Interviewer: Which surface of TrbM, from Paracoccaceae, does this minibinder cover?

Designer: A mostly helical face, where aliphatic and aromatic side chains lie among charged ones. The structures and every shift in binding we discuss are computed, with no measurement to confirm them.

Interviewer: The target sequence is: MKYLYLATAVLALSPAAADAGAIESACQRAGKPVSRALCSCIQSVADRTLSRSDQKLAAKLLRDPDKADEIRASRRNSHKAFWERYRAFGSRAEQTCS

The 82-residue binder starts as: MKKKEKRLIKFFEKLRKYLKEKKGIEVRLSRLSDSKFVFTFSDGTKVIYDLKTGTFDIIGDPDSESAKIFAIKYILFPWLFD

Modelled complex:
Amino acid sequence: MKYLYLATAVLALSPAAADAGAIESACQRAGKPVSRALCSCIQSVADRTLSRSDQKLAAKLLRDPDKADEIRASRRNSHKAFWERYRAFGSRAEQTCS
Amino acid sequence: MKKKEKRLIKFFEKLRKYLKEKKGIEVRLSRLSDSKFVFTFSDGTKVIYDLKTGTFDIIGDPDSESAKIFAIKYILFPWLFD
Repeated sequence: MKYLYLATAVLALSPAAADAGAIESACQRAGKPVSRALCSCIQSVADRTLSRSDQKLAAKLLRDPDKADEIRASRRNSHKAFWERYRAFGSRAEQTCS
Repeated sequence: MKKKEKRLIKFFEKLRKYLKEKKGIEVRLSRLSDSKFVFTFSDGTKVIYDLKTGTFDIIGDPDSESAKIFAIKYILFPWLFD
């Protein structure tokens, strides 16, 4: 019986599906004609390909292009690694959701 | 407003190159007003972009290939195109 409650947790604790994720929120703010299905698809790819901290950083940069340019110009290895993960995410999203 | 316009023009140039080389789609950018621009795609899609809000509206089929590519590229790579 305990394992049934753990399985229920999988069903009940998909709150991320009901929660507008950081990438999904940025997507929906882009304009009225952007479909909810597109933004949801992009967020699903983000959940499979980016950590939660990466998603938070990405959403912040999507709202602040000047900060994005600053981080792009950074010589720090952590920023370079982030951009590589972000590009892989974006390529996957373009293939999956378009 | 000038910095935002320069970013938009840079985004347009990268989008135009991508669409021509990868999809065979042509796109043109026209100014409507101080703050509004129109992307016009060869498949008949138009996107009205507002520099003040950073939002856009699609004229035509929002599920067209041009509309989807514009939305994905703008949403995910407004500063880094491809």

What happens with Lys73→Tyr and Phe77→Leu?

Designer: Predicted binding is unchanged. On the binder's second helix, Tyr73 replaces a salt bridge to target Glu94 with a hydrogen bond, which may compensate. In the following loop, Leu77 gives up target Gly90 and only grazes Tyr86.

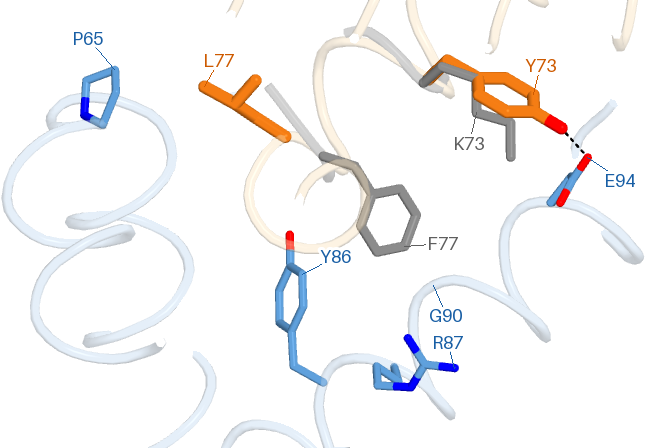
Lys73→Tyr and Phe77→Leu near target Tyr86, Gly90 and Glu94, with old side chains gray, new ones orange and target residues blue. Each close-up shows one of several predicted models, with close polar atoms joined by dashes; the text follows the consensus of the predictions, so the two can differ.

Interviewer: And Arg7→Lys, Ile58→Thr and Leu76→Met?

Designer: This mutant ranks about level with the start. Lys7, on the first helix, loses the salt bridges to target Asp66 and Asp69, while Thr58 settles against target Pro33. Flexible Met76 keeps target Ile42 and reaches Cys27 and Leu62, so its surroundings stay hydrophobic.

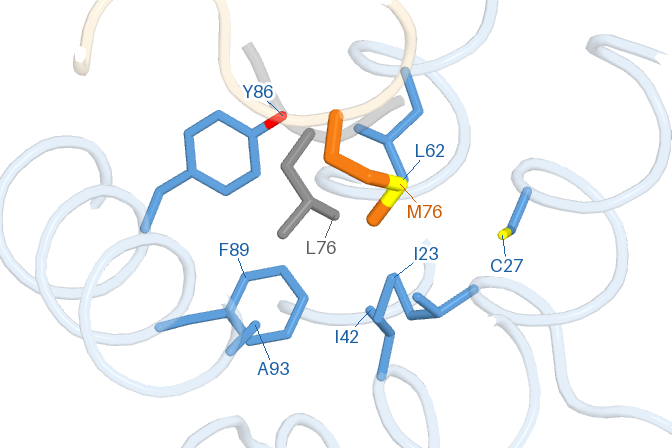
Leu76→Met among target Cys27, Ile42, Leu62 and Phe89.

Interviewer: What about Arg7→Phe with Trp79→Val?

Designer: Predicted affinity holds steady. Phe7 retains only target Pro65. In the binder's closing loop, Val79 leaves target Arg72 and Trp83 and lies against Tyr86, Arg87 and Gly90, perhaps offsetting the missing ring.

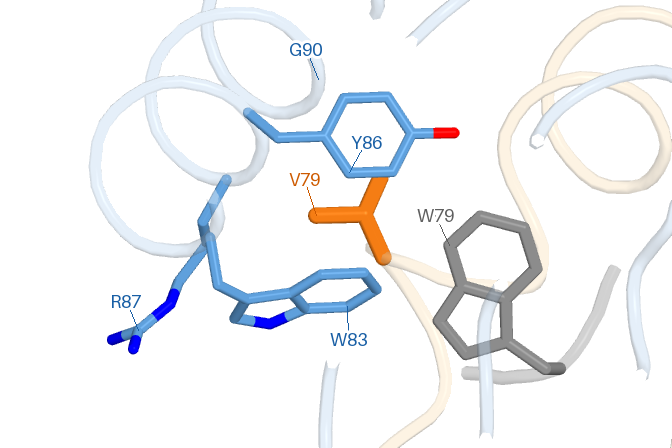
Trp79→Val near target Trp83, Tyr86 and Arg87, with the old binder overlaid on the new pose.

Interviewer: How do Ile75→Val and Leu76→Phe fare?

Designer: There is no predicted gain or loss. At the end of the second helix, Val75 trades target Cys27 and Ala30 for Leu62. Phe76 keeps target Phe89 and adds Leu62, Gly90 and Ala93, suggesting this nonpolar patch accepts several shapes.

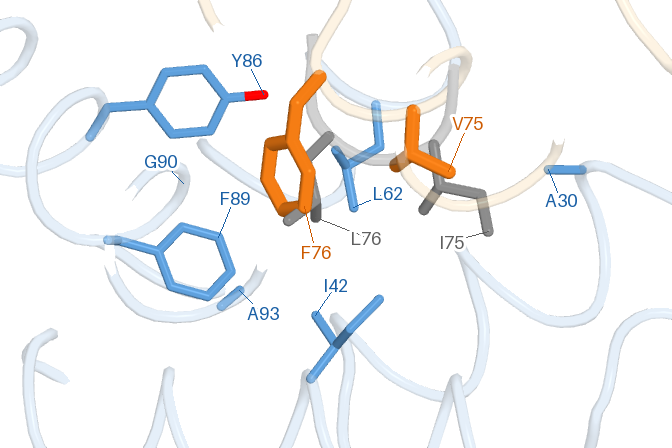
Ile75→Val and Leu76→Phe beside target Ala30, Leu62 and Phe89.

Interviewer: Take Arg7→Lys, Lys22→Asn and Gly54→Ser.

Designer: The ranking stays about the same. None of the new side chains holds a target contact. Arg7's salt bridges disappear, as does the backbone hydrogen bond from binder Phe56 to target Ala30, so these look dispensable.

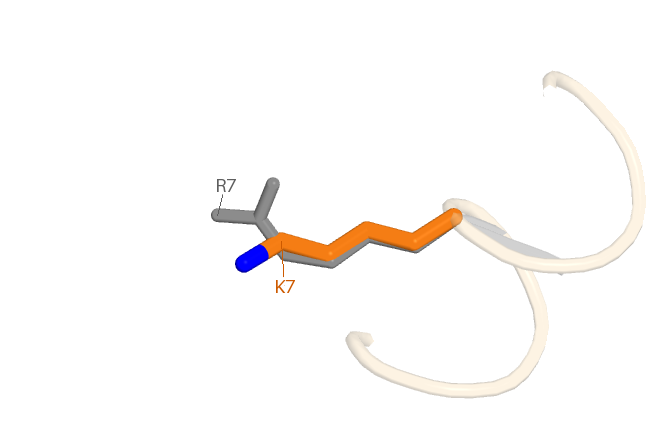
Arg7→Lys, with the old binder overlaid on the new pose and no target residue close enough to draw.

Interviewer: What do Thr55→Ser and Phe77→Leu do?

Designer: They leave predicted binding unchanged. Ser55, a methyl group smaller, loosens the fourth strand's touch on target Ala30. Leu77 moves from target Gly90 to Leu61 and Leu62, plausible partners for a greasy side chain.

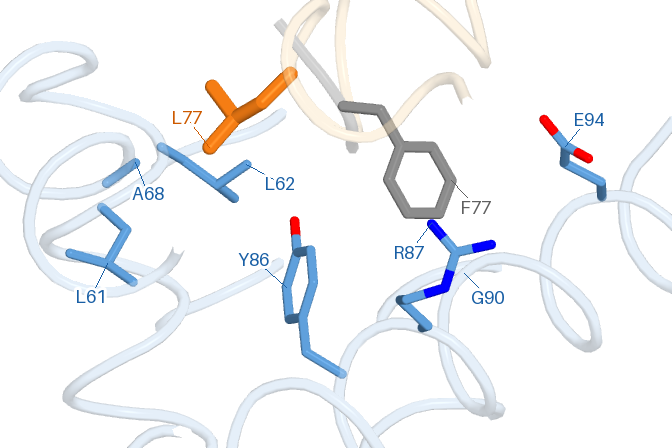
Phe77→Leu with target Leu61, Leu62 and Gly90.

Interviewer: And Arg7→Tyr, Leu76→Met and Phe77→Tyr?

Designer: This mutant is expected to bind about as well as the start. Tyr7 substitutes hydrogen bonds for the salt bridges to target Asp66 and Asp69. Met76 rests on target Tyr86, Phe89 and Gly90, while Tyr77 finds no lasting partner.

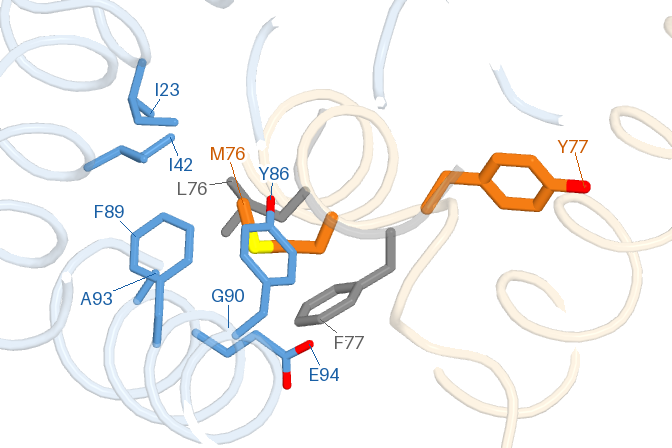
Leu76→Met and Phe77→Tyr near target Tyr86, Phe89 and Gly90.

Interviewer: What comes of Phe56→Leu with Leu80→Phe?

Designer: Predicted affinity is similar again. On the fourth strand, Leu56 loses target Val34 but keeps the backbone hydrogen bond to Ala30, which needs no ring. Loop position 80, previously free, just brushes target Arg72 and Arg87.

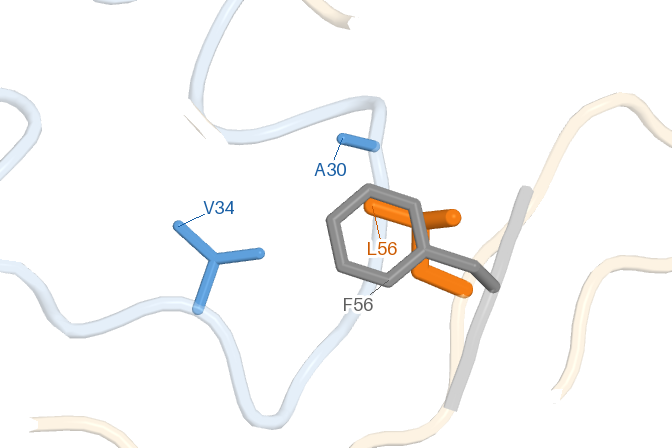
Phe56→Leu beside target Ala30 and Val34.

Interviewer: How about Arg7→Lys, Phe77→Gly and Asp82→Glu?

Designer: It ranks level, so the start remains the running best. Lys7 keeps a salt bridge to target Asp69, and Glu82 skims target Arg72. Gly77 loses target Gly90, which suggests the ring there contributes little.

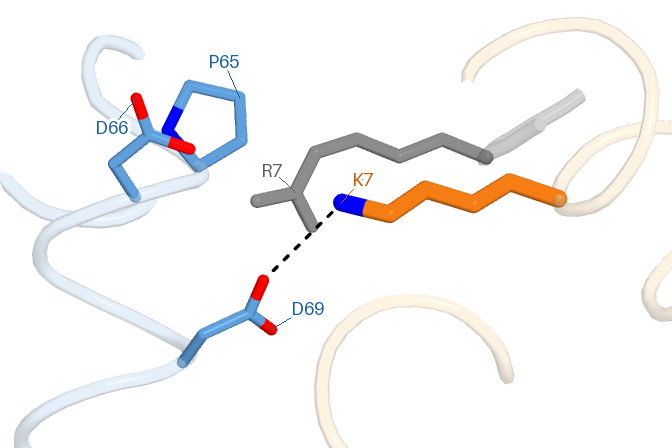
Arg7→Lys near target Pro65, Asp66 and Asp69.

Interviewer: What about Ile58→Val, Pro62→Glu and Ile69→Leu?

Designer: That is a large predicted gain, and all three mutations carry forward. Strand residue Val58 and loop residue Glu62 now sit against target Pro33, which their predecessors hardly reach. Binder Phe56 joins them, leaving target Ala30. On the second helix, previously idle position 69 meets target Glu94 and Ser98. Closer packing around the nonpolar proline ring and the target's tail may explain it, though no single mutation can be credited.

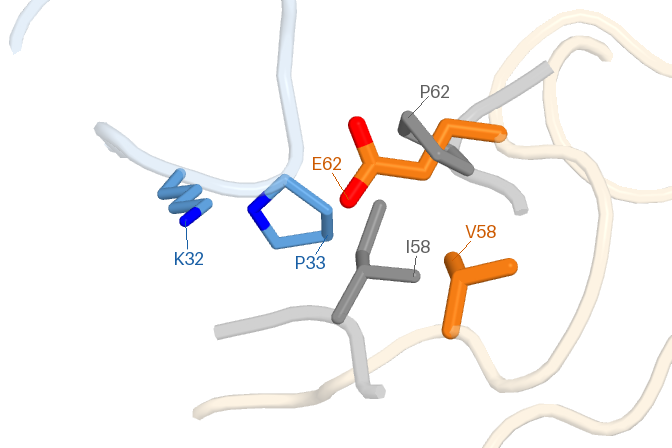
Ile58→Val and Pro62→Glu beside target Lys32 and Pro33.

Interviewer: On that background, what do Lys23→Arg and Glu65→Ile do?

Designer: Predicted binding is improved, making this the running best. Lys23, on the first helix, only grazes target Ser98, whereas Arg23 hydrogen-bonds to it and to the backbone of target Glu94. Ile65 touches that serine less than glutamate does. Arginine's branched, donor-rich tip may help, but so might removing a negative charge near an acidic part of the target.

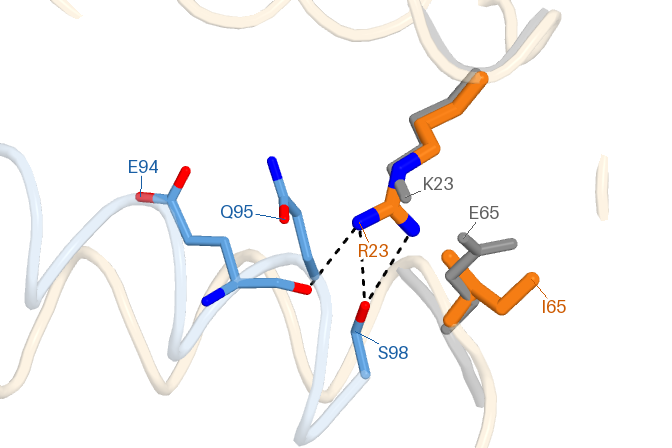
Lys23→Arg and Glu65→Ile near target Glu94, Gln95 and Ser98.

Interviewer: And Lys3→Arg with Arg7→Lys?

Designer: This mutant ranks better, and both mutations stay. By now neither first-helix position holds a target contact, before or after the swap. Elsewhere, binder Lys68 gains target Leu38 and binder Leu69 loses target Ser98. The contacts don't explain the gain.

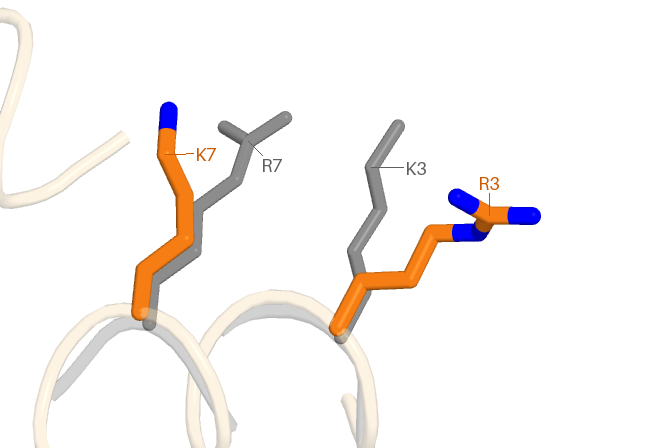
Lys3→Arg and Arg7→Lys, with no target residue close enough to draw.

Interviewer: How do Phe56→Val and Pro78→Ile fare?

Designer: Predicted affinity is far lower, so neither is kept. Val56 holds target Pro33 but loses Val34, and Ile78 leaves target Leu62 for Tyr86. The binder shifts, and its Leu76 comes off target Ile42. Valine may be too short, or the closing loop may need proline's rigidity.

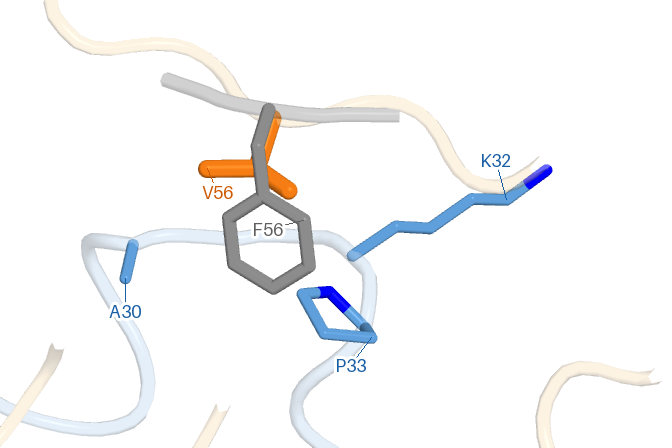
Phe56→Val near target Ala30, Lys32 and Pro33, with the old binder overlaid on the new pose.

Interviewer: Take Glu62→Asn, Leu69→Gln and Leu76→Val.

Designer: It is expected to be a much weaker binder, and the running best stands. Asn62 moves from target Pro33 to Ser35, and Gln69 hydrogen-bonds to target Glu94 and Ser98. Val76 reaches only target Cys27, losing Ile42, Phe89 and the hydrogen bond from its own backbone to Tyr86. The pose changes, and binder Arg23 loses its original hydrogen bonds. New polar contacts apparently cannot replace the lost packing.

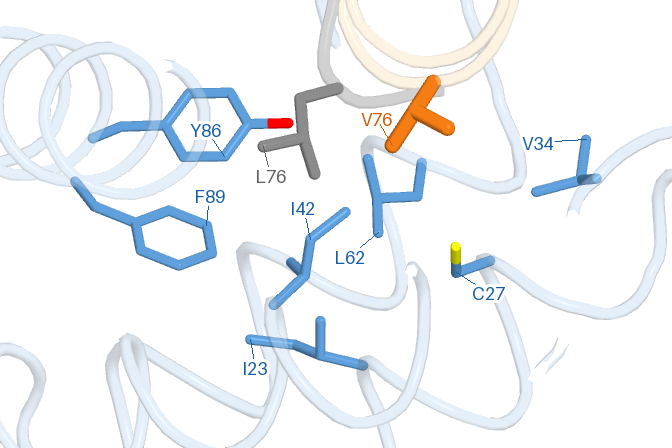
Leu76→Val among target Cys27, Ile42, Tyr86 and Phe89.

Interviewer: What happens with Ile65→Tyr and Trp79→Phe?

Designer: A large predicted loss, so both are dropped. Tyr65 leans more on target Ser98. Phe79 keeps target Trp83 and Tyr86 and adds Arg87, but loses Leu62, Ala68 and Arg72 as the binder repositions. The smaller ring could be responsible, yet valine is tolerated here in an earlier background, so the bulky Tyr65 may matter too.

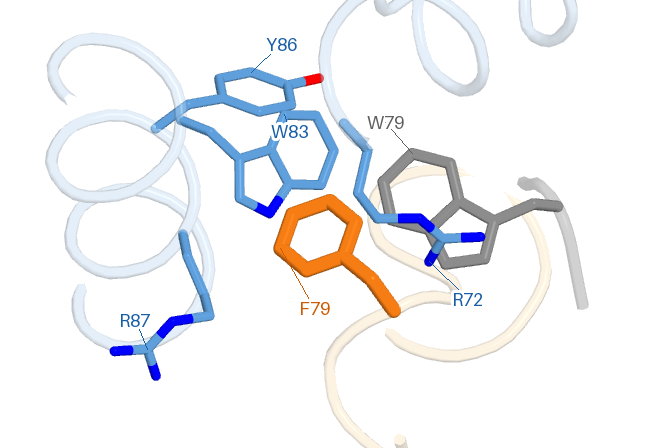
Trp79→Phe near target Arg72, Trp83 and Tyr86, with the old binder overlaid on the new pose.

Interviewer: And Lys17→Arg, Arg23→Lys and Leu69→Ile?

Designer: Predicted binding is unchanged, and the running best stays. Position 17 remains out of contact, while Ile69 keeps target Glu94 and adds Ser98. Lys23 forfeits arginine's hydrogen bonds, so they seem inessential, at least alongside these mutations.

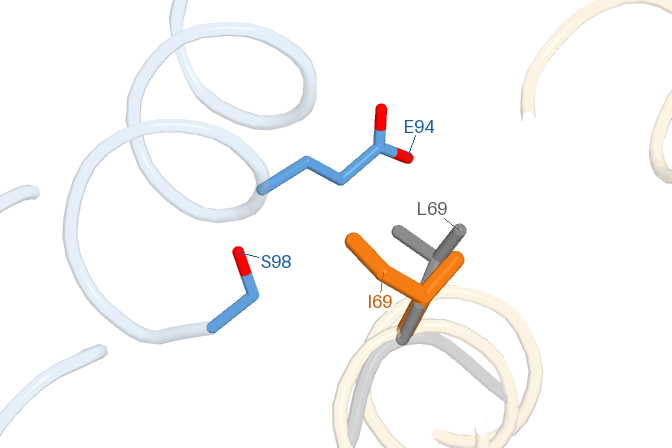
Leu69→Ile beside target Glu94 and Ser98.

Interviewer: Which design is best overall?

Designer: The one carrying Lys3→Arg, Arg7→Lys, Lys23→Arg, Ile58→Val, Pro62→Glu, Glu65→Ile and Ile69→Leu. It ranks far better than the start, with a confidently predicted interface.

Its sequence is: MKRKEKKLIKFFEKLRKYLKEKRGIEVRLSRLSDSKFVFTFSDGTKVIYDLKTGTFDVIGDEDSISAKLFAIKYILFPWLFD

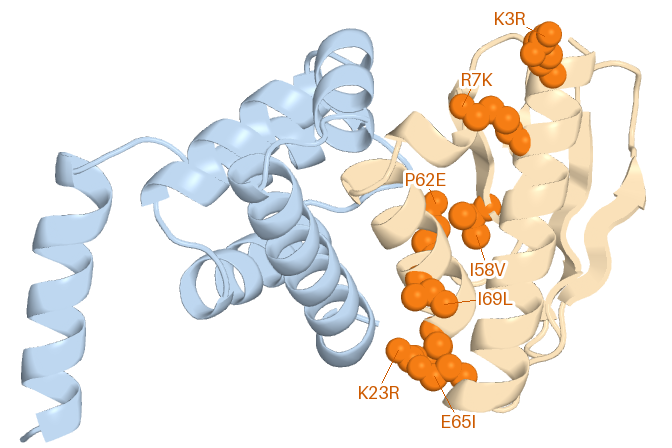
The final complex, with the target pale blue, the binder pale orange and side chains that differ from the start as orange spheres.

Interviewer: So what does this target want from a binder?

Designer: The predictions favor a hydrophobic core. Binder Ile72, Ile75 and Leu76 cover target Cys27, Leu38, Ile42 and Phe89, while binder Pro78 and Trp79 cover target Leu62, Trp83 and Tyr86. Methionine or phenylalanine also serves at 76.

At the edges, they favor binder Phe56, Val58 and Glu62 around target Pro33, with leucine or isoleucine at 69 against target Glu94 and basic side chains nearby. Binder positions 7 and 77 are permissive.

They disfavor the combinations that displace the binder: valine at 56 with isoleucine at 78, valine at 76 with amides at 62 and 69, and phenylalanine at 79 with tyrosine at 65.